The target is a type II toxin-antitoxin system PemK/MazF family toxin from Nostoc.

Target sequence: MLQPDLLECGDVVIVTLPTSTPRGREQQGTRPAVVVGIPWAEVRYPMLMIAPLTTQSGSWVFNNPSLYPRLPASAGGLPLSSIVLLDQTRGLDINRVLTYLGTLTPEQYVPIVDGLTQLFRQ

Starting nanobody binder, numbered sequentially along its chain: EVQLVESGGGLVQPGGSLRLSCTASGMISIILAIGWYRQAPGNQRELAATILPNGKTIYADSVKGRFTISRDKNTVYLQMNSLKPEDTAVYYCHLIKVGGDWLAGEYWGQGTQVTVSS

Folding the sequences together gives this model.
Amino acid sequence: MLQPDLLECGDVVIVTLPTSTPRGREQQGTRPAVVVGIPWAEVRYPMLMIAPLTTQSGSWVFNNPSLYPRLPASAGGLPLSSIVLLDQTRGLDINRVLTYLGTLTPEQYVPIVDGLTQLFRQ
Amino acid sequence: EVQLVESGGGLVQPGGSLRLSCTASGMISIILAIGWYRQAPGNQRELAATILPNGKTIYADSVKGRFTISRDKNTVYLQMNSLKPEDTAVYYCHLIKVGGDWLAGEYWGQGTQVTVSS
Repeated sequence: MLQPDLLECGDVVIVTLPTSTPRGREQQGTRPAVVVGIPWAEVRYPMLMIAPLTTQSGSWVFNNPSLYPRLPASAGGLPLSSIVLLDQTRGLDINRVLTYLGTLTPEQYVPIVDGLTQLFRQ
Repeated sequence: EVQLVESGGGLVQPGGSLRLSCTASGMISIILAIGWYRQAPGNQRELAATILPNGKTIYADSVKGRFTISRDKNTVYLQMNSLKPEDTAVYYCHLIKVGGDWLAGEYWGQGTQVTVSS
């Protein structure tokens, strides 16, 4: 388990996403994710905001690239290229973070921030 | 599925050394992390050392400078030097591999006991 105060926005981590009943289309299981928010100051519980990744692509990526930013192979320690699923951004207990893989460059992280800003400013 | 076979644990005096090994077998595509966790009685399992896909190593602060993790293909080694009584624990090999669409599998060995006492 990584120390919460050592994580930064733009870090790529392996997380265990909980299962849901009834089951939806949310990503589940153990998989990489981008840390997109770290609650500040005194907090009730040690939580993070994360956005999960997929290797799957399709017309939905081309039709909405700001919601689904692309990351090349090697980004943040990822061995494969990925799509960031900003529409699945969620809170997650820090205890569900298994390991750190690497950190995105500012150039790789800016589109993620821009997409989230667009999502939340509707 | 993946199988992890550990070896190298034992009883050693303070200041001594041990070398753990873990061989991963089965269908292994891409390894996201392979390394060692440890658990002392009454404590939670904690990271000791791990290797990431780019070859980067991560160590717990408590073992930095004393433990060295290395990898040769599907075998990972933990060289443990200058052992202290607080290193006494069951050491578990831990592997995360990629499945389809980033679905990672998490695998654990059965553990090997390391005891440091005079």

Everything said here about binding comes from computed structures and outcomes, not from measurements.

## Step 1: All three loops

What happens if the binder takes alanine 33 to valine, leucine 52 to isoleucine, lysine 97 to isoleucine and leucine 103 to glycine? The predicted effect is strongly positive, and this becomes the working design.

In CDR1, Val33 now grazes target Leu101 as well as Thr99. In CDR2, Ile52 keeps target Tyr100 but releases Leu101, which the binder's Pro53 picks up along with Gly77. In CDR3, position 97 has no lasting contact either way, and Gly103 only brushes the target. The hydrophobic packing may fit better, but no single edit can be credited.

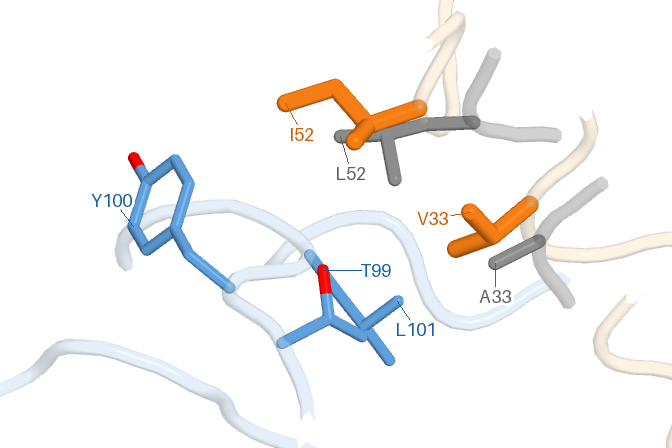
Leucine 52 to isoleucine and alanine 33 to valine near target Thr99, Tyr100 and Leu101, with old side chains gray, new ones orange and target residues blue. Only one of the repeated predictions is pictured each time, with dashes for its possible hydrogen bonds; the text goes by what most predictions agree on, which may be fewer bonds.

## Step 2: CDR1 and CDR3

How does the binder fare with valine 33 to proline, isoleucine 96 to tyrosine, aspartate 101 to arginine and glycine 103 to alanine? It ranks far worse, and the edits are dropped.

Binder Ile96 had rested on target Thr99, and Asp101 had hydrogen-bonded to Arg31, Thr54 and Thr55. A positive charge near Arg31 could be unwelcome, but the variant has no reliable pose to show this.

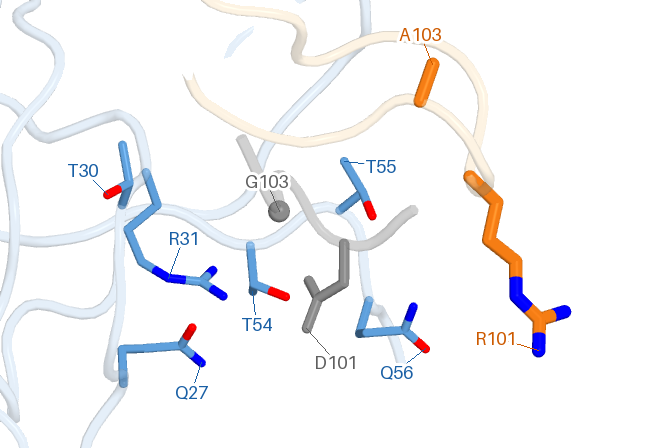
Aspartate 101 to arginine and glycine 103 to alanine, laid onto the earlier pose near target Arg31, Thr54 and Thr55.

## Step 3: Position 53

And proline 53 to alanine, in CDR2? This is predicted to destabilize the complex, so proline stays.

The ring lies against target Gly77 and Leu101, whereas alanine meets Pro79 instead, and the binder's Ile52 slips from Tyr100 to Leu101. Proline probably both fills this spot and holds the loop in shape.

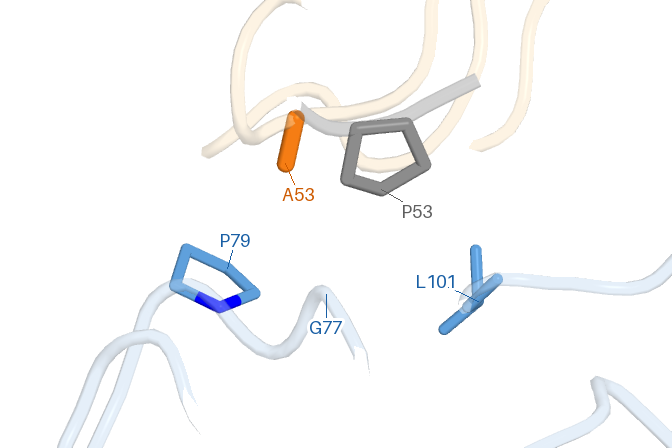
Proline 53 to alanine beside target Gly77, Pro79 and Leu101.

## Step 4: Position 106

What follows from glutamate 106 to glycine, in CDR3? The edit is predicted to be harmful and is set aside.

Glutamate only grazes target Leu98, and glycine loses that touch. So small a contact hardly explains the result; added loop flexibility may contribute.

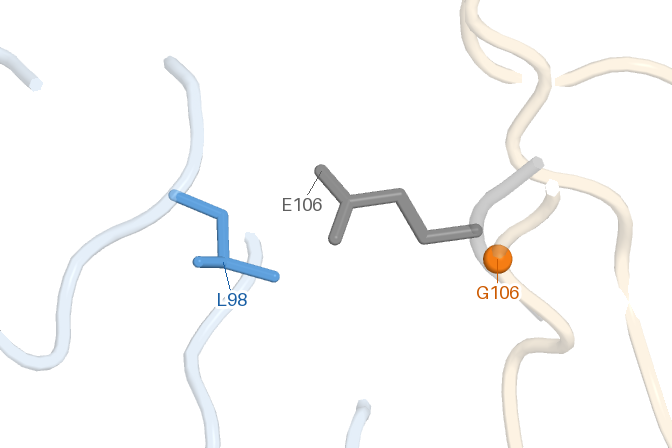
Glutamate 106 to glycine near target Leu98.

## Step 5: Position 32 with CDR3

What about leucine 32 to phenylalanine, aspartate 101 to valine, glycine 103 to alanine and glutamate 106 to aspartate? Together they are predicted to be severely deleterious, and none is kept.

Binder Leu32 had nestled against target Pro79 and Leu101, and valine lacks Asp101's polar side chain. With no dependable pose, the cause remains open.

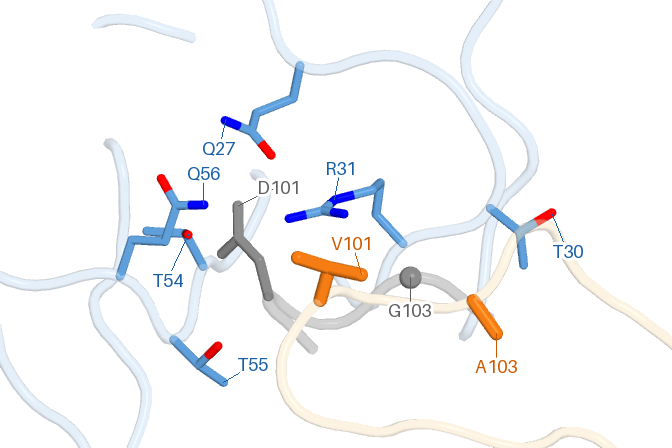
Aspartate 101 to valine and glycine 103 to alanine near target Thr30, Arg31 and Thr55.

## Step 6: Position 101

What does aspartate 101 to proline do alone? It is predicted to be neutral, and the working design keeps aspartate.

The hydrogen bonds to target Thr54 and Thr55 vanish, while the backbone bond to Arg31 and the packing on Gln56 survive. The binder's Trp102 adds its own backbone bond to Arg31. The carboxylate seems dispensable, at least when a rigid ring replaces it.

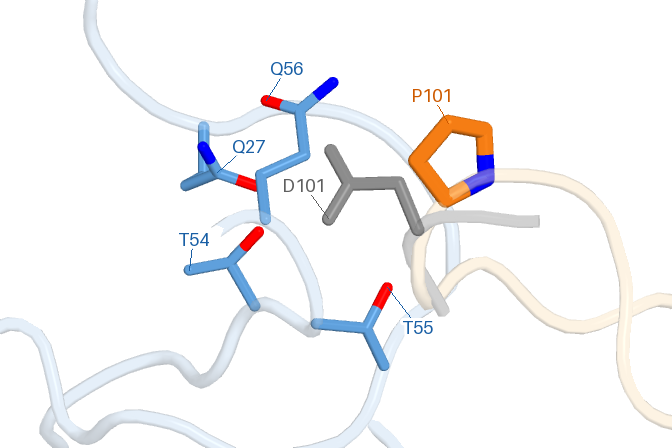
Aspartate 101 to proline beside target Thr54, Thr55 and Gln56.

## Step 7: CDR2 and CDR3

Where do proline 53 to isoleucine, asparagine 54 to glutamine, aspartate 101 to glycine and alanine 104 to glutamine lead? The predicted effect is strongly negative, so all are discarded.

The binder cannot be placed with confidence. Its Ala104 had pressed against target Thr30, hydrogen-bonded backbone to backbone, and glutamine might crowd that pairing, though the other edits could also matter.

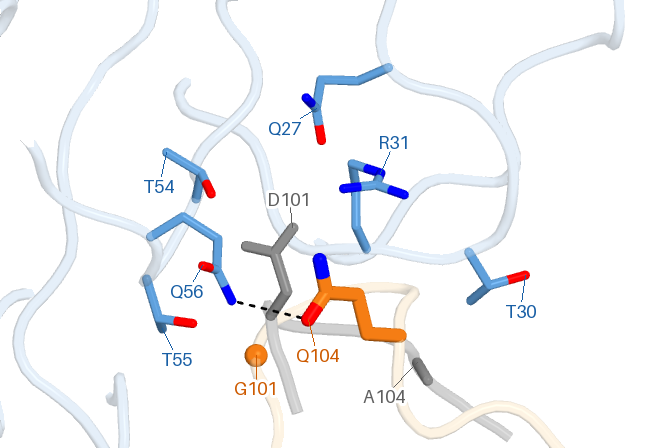
Aspartate 101 to glycine and alanine 104 to glutamine near target Thr30, Arg31 and Thr55.

## Step 8: Related side chains

How about isoleucine 30 to leucine, leucine 32 to phenylalanine, asparagine 54 to glutamine and aspartate 101 to asparagine? This variant ranks much worse and goes no further.

In CDR1, Leu30 adds target Leu80 to its Pro79 contact, but Phe32 loses both Pro79 and Leu101. Binder Asn101 retains only the backbone bond to Arg31. Since proline was tolerated at 101, the lost CDR1 packing is a plausible suspect.

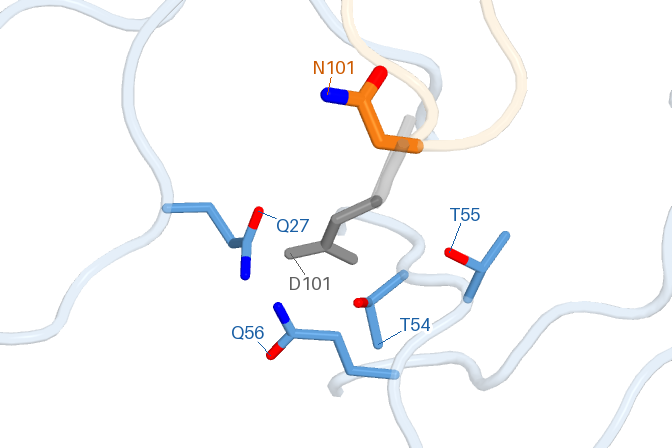
Aspartate 101 to asparagine near target Thr54, Thr55 and Gln56.

## Step 9: Position 32

What comes of leucine 32 to proline? It is predicted to be deleterious, so leucine remains.

Proline loses target Pro79 and merely skims Leu101. This hydrophobic patch apparently needs leucine's reach and shape, which neither ring tried here supplies.

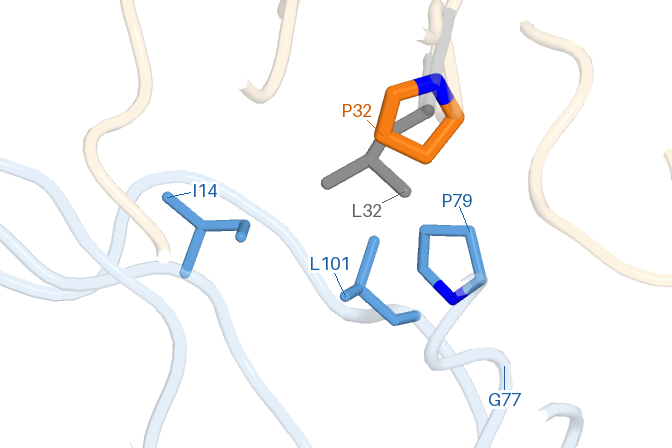
Leucine 32 to proline beside target Ile14, Pro79 and Leu101.

## Step 10: Position 105

And glycine 105 to alanine, in CDR3? This is predicted to stabilize the complex, and it joins the working design.

Neither residue makes lasting contact with the target. Elsewhere, binder Leu32 reaches target Ile14, and Asp101 gains a hydrogen bond to Gln56. Alanine allows fewer backbone conformations than glycine, so it may steady the loop.

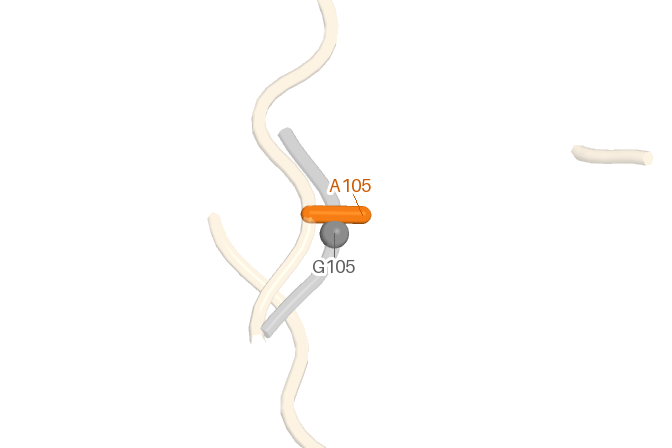
Glycine 105 to alanine, with no target residue close enough to draw.

## Step 11: Changes in length

What if we combine isoleucine 30 to alanine, isoleucine 52 to valine, asparagine 54 to glutamine and aspartate 101 to glutamate? The set is predicted to be harmful and is not adopted.

Binder Ala30 no longer reaches target Pro79, and Val52 only brushes Tyr100 and Leu101. Glu101 gives up aspartate's salt bridge with Arg31 and its bonds to Thr54 and Thr55. Any of these losses could contribute.

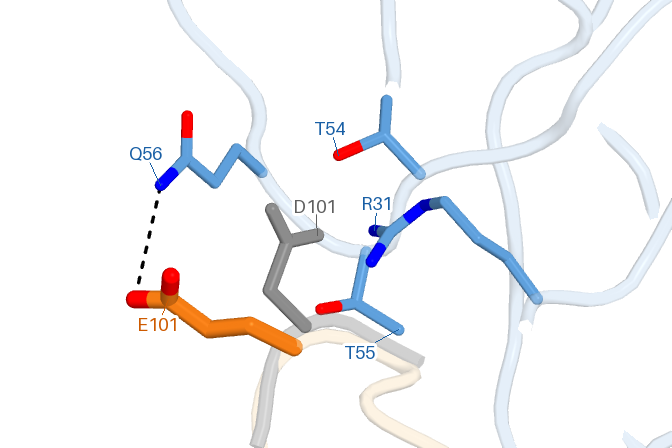
Aspartate 101 to glutamate near target Arg31, Thr54, Thr55 and Gln56.

## Step 12: Position 33

How does valine 33 to arginine turn out? It is predicted to destabilize the complex greatly, and valine stays.

Valine sits against target Thr99, while the arginine variant finds no convincing pose. A long, charged side chain probably cannot fit against this strand.

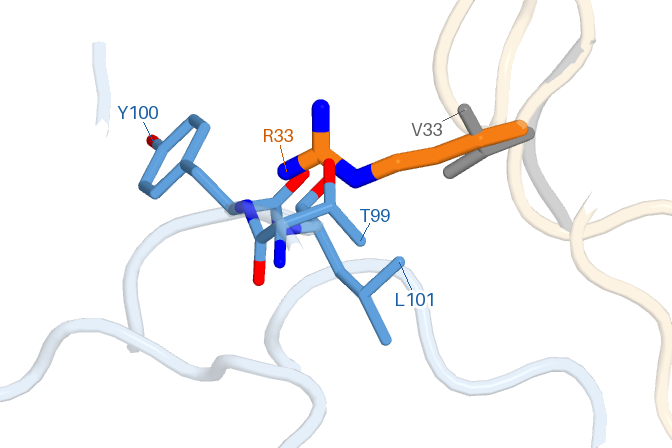
Valine 33 to arginine, laid onto the earlier pose beside target Thr99, Tyr100 and Leu101.

## Step 13: Position 104

What does alanine 104 to glutamine do by itself? The design ranks far worse, so alanine is retained.

No trustworthy pose emerges. Pairing backbones with target Thr30 demands a close approach, which likely leaves little room for a side chain. This edit alone could account for step 7.

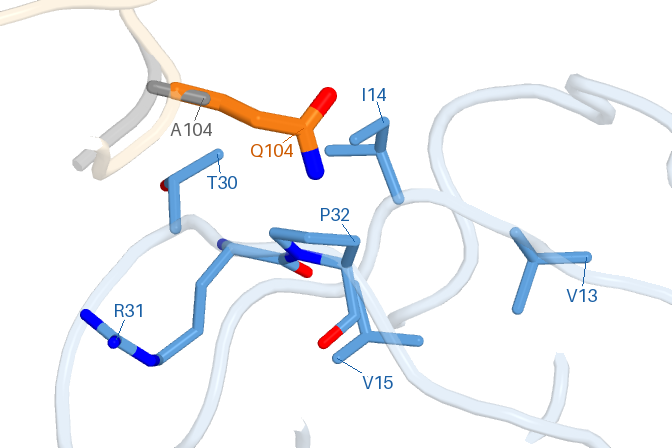
Alanine 104 to glutamine, laid onto the earlier pose near target Ile14, Thr30 and Pro32.

## Step 14: Position 106 again

What about glutamate 106 to tryptophan? The predicted effect is negative, and glutamate stays.

Both side chains now lie against target Leu98, but binder Val33 loses Thr99 and Asp101 loses its bond to Gln56. With glycine also disfavored, glutamate may suit the loop's placement better than either extreme of size.

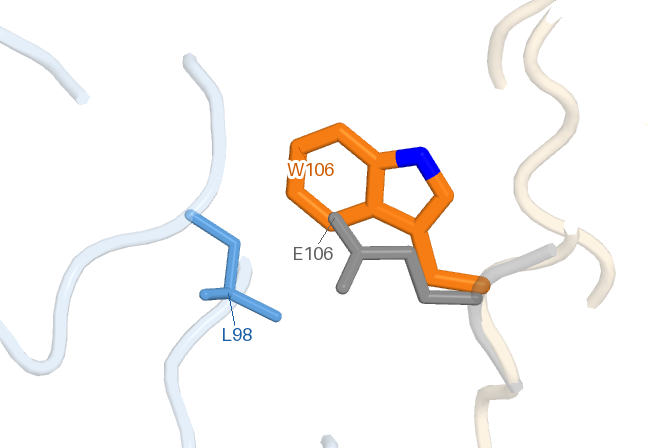
Glutamate 106 to tryptophan beside target Leu98.

## Step 15: CDR1 and CDR3 again

What results from isoleucine 30 to valine, valine 33 to phenylalanine, isoleucine 96 to valine and aspartate 101 to serine? The combination is predicted to be very harmful and is abandoned.

The binder residues replaced had met target Pro79, Thr99 and the region around Thr55. Phenylalanine may be too bulky at 33, as arginine seemed to be, but the pose is too uncertain to tell.

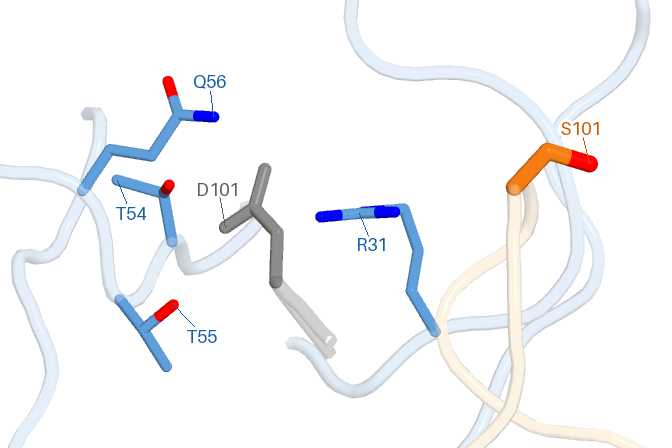
Aspartate 101 to serine, laid onto the earlier pose near target Arg31, Thr54, Thr55 and Gln56.

## Step 16: Position 53 again

And proline 53 to arginine? It ranks worse, leaving proline in place.

Like alanine, arginine trades target Gly77 and Leu101 for Pro79. Binder Leu32 also loses Ile14 and Leu101, and Ile96 loses Thr99. That both small and large replacements fall short suggests the ring's shape matters.

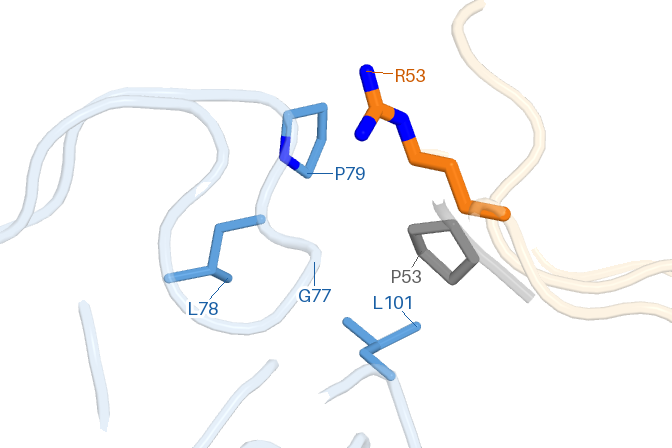
Proline 53 to arginine near target Gly77, Pro79 and Leu101.

## Step 17: Two pairs of neighbors

What do proline 53 to valine, asparagine 54 to histidine, tryptophan 102 to isoleucine and glycine 103 to histidine achieve? They are predicted to be deleterious and are not carried forward.

Binder His54 hydrogen-bonds to the backbone of target Leu78, and His103 bonds to Arg31. However, Val53 misses Leu101, and Ile102 loses tryptophan's contacts with Leu78, Pro79, Leu80 and Ser82. The new bonds seemingly cannot repay the lost packing.

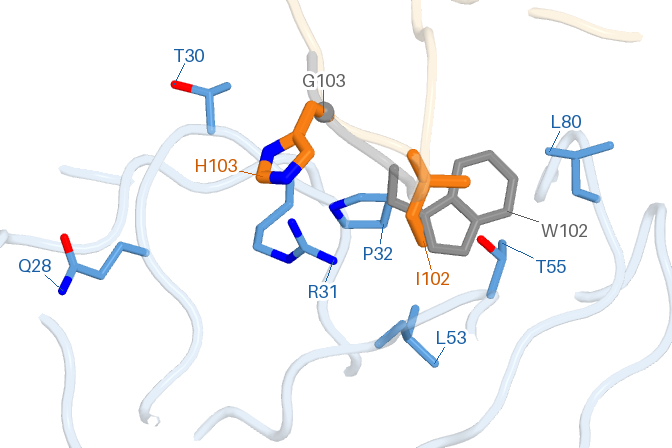
Tryptophan 102 to isoleucine and glycine 103 to histidine near target Arg31, Pro32, Leu53 and Leu80.

## Step 18: Position 102

What happens with tryptophan 102 to tyrosine? The edit is predicted to be beneficial and enters the working design.

Tyrosine preserves the packing against target Pro32, Leu53, Thr54, Thr55, Leu78, Pro79 and Leu80, and the hydrogen bond to Ser82. It adds a bond to the Leu80 backbone, so its hydroxyl-tipped ring probably serves both the pocket's hydrophobic and polar parts. Binder Asn54 also gains a bond to the Ser74 backbone, while Asp101 loses its bond to Gln56.

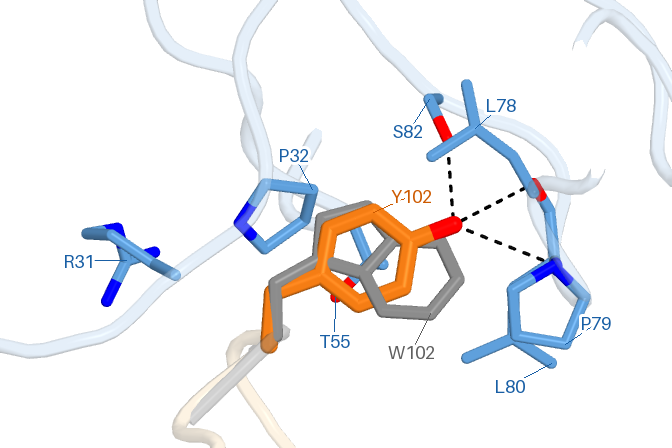
Tryptophan 102 to tyrosine among target Pro32, Thr55, Leu78, Pro79, Leu80 and Ser82.

## What the target wants

The best design carries the edits of steps 1, 10 and 18. It ranks far better than the start, with a confidently predicted interface.

Final sequence: EVQLVESGGGLVQPGGSLRLSCTASGMISIILVIGWYRQAPGNQRELAATIIPNGKTIYADSVKGRFTISRDKNTVYLQMNSLKPEDTAVYYCHLIIVGGDYGAAEYWGQGTQVTVSS

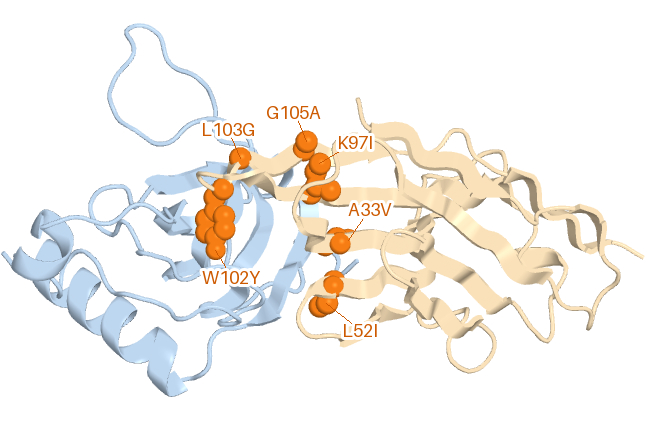
The whole final complex, with the target pale blue, the binder pale orange and side chains that differ from the start as orange spheres.

The predictions favor an aromatic anchor at binder position 102, with tyrosine ahead of tryptophan, reaching target Leu80 and Ser82. Nearby, they favor backbone hydrogen bonds from binder position 101 to Arg31 and from a small Ala104 to Thr30. Aspartate or proline serves at 101, alanine beats glycine at 105, and glutamate is preferred at 106.

The rest is largely hydrophobic fit: binder Ile30 and Leu32 on target Pro79, Leu32 and Pro53 on Leu101, Val33 and Ile96 on Thr99, and Ile52 on Tyr100. The predictions argue against long side chains at 33 or 104, proline at 32, replacing Pro53, and trading this packing for extra polar contacts.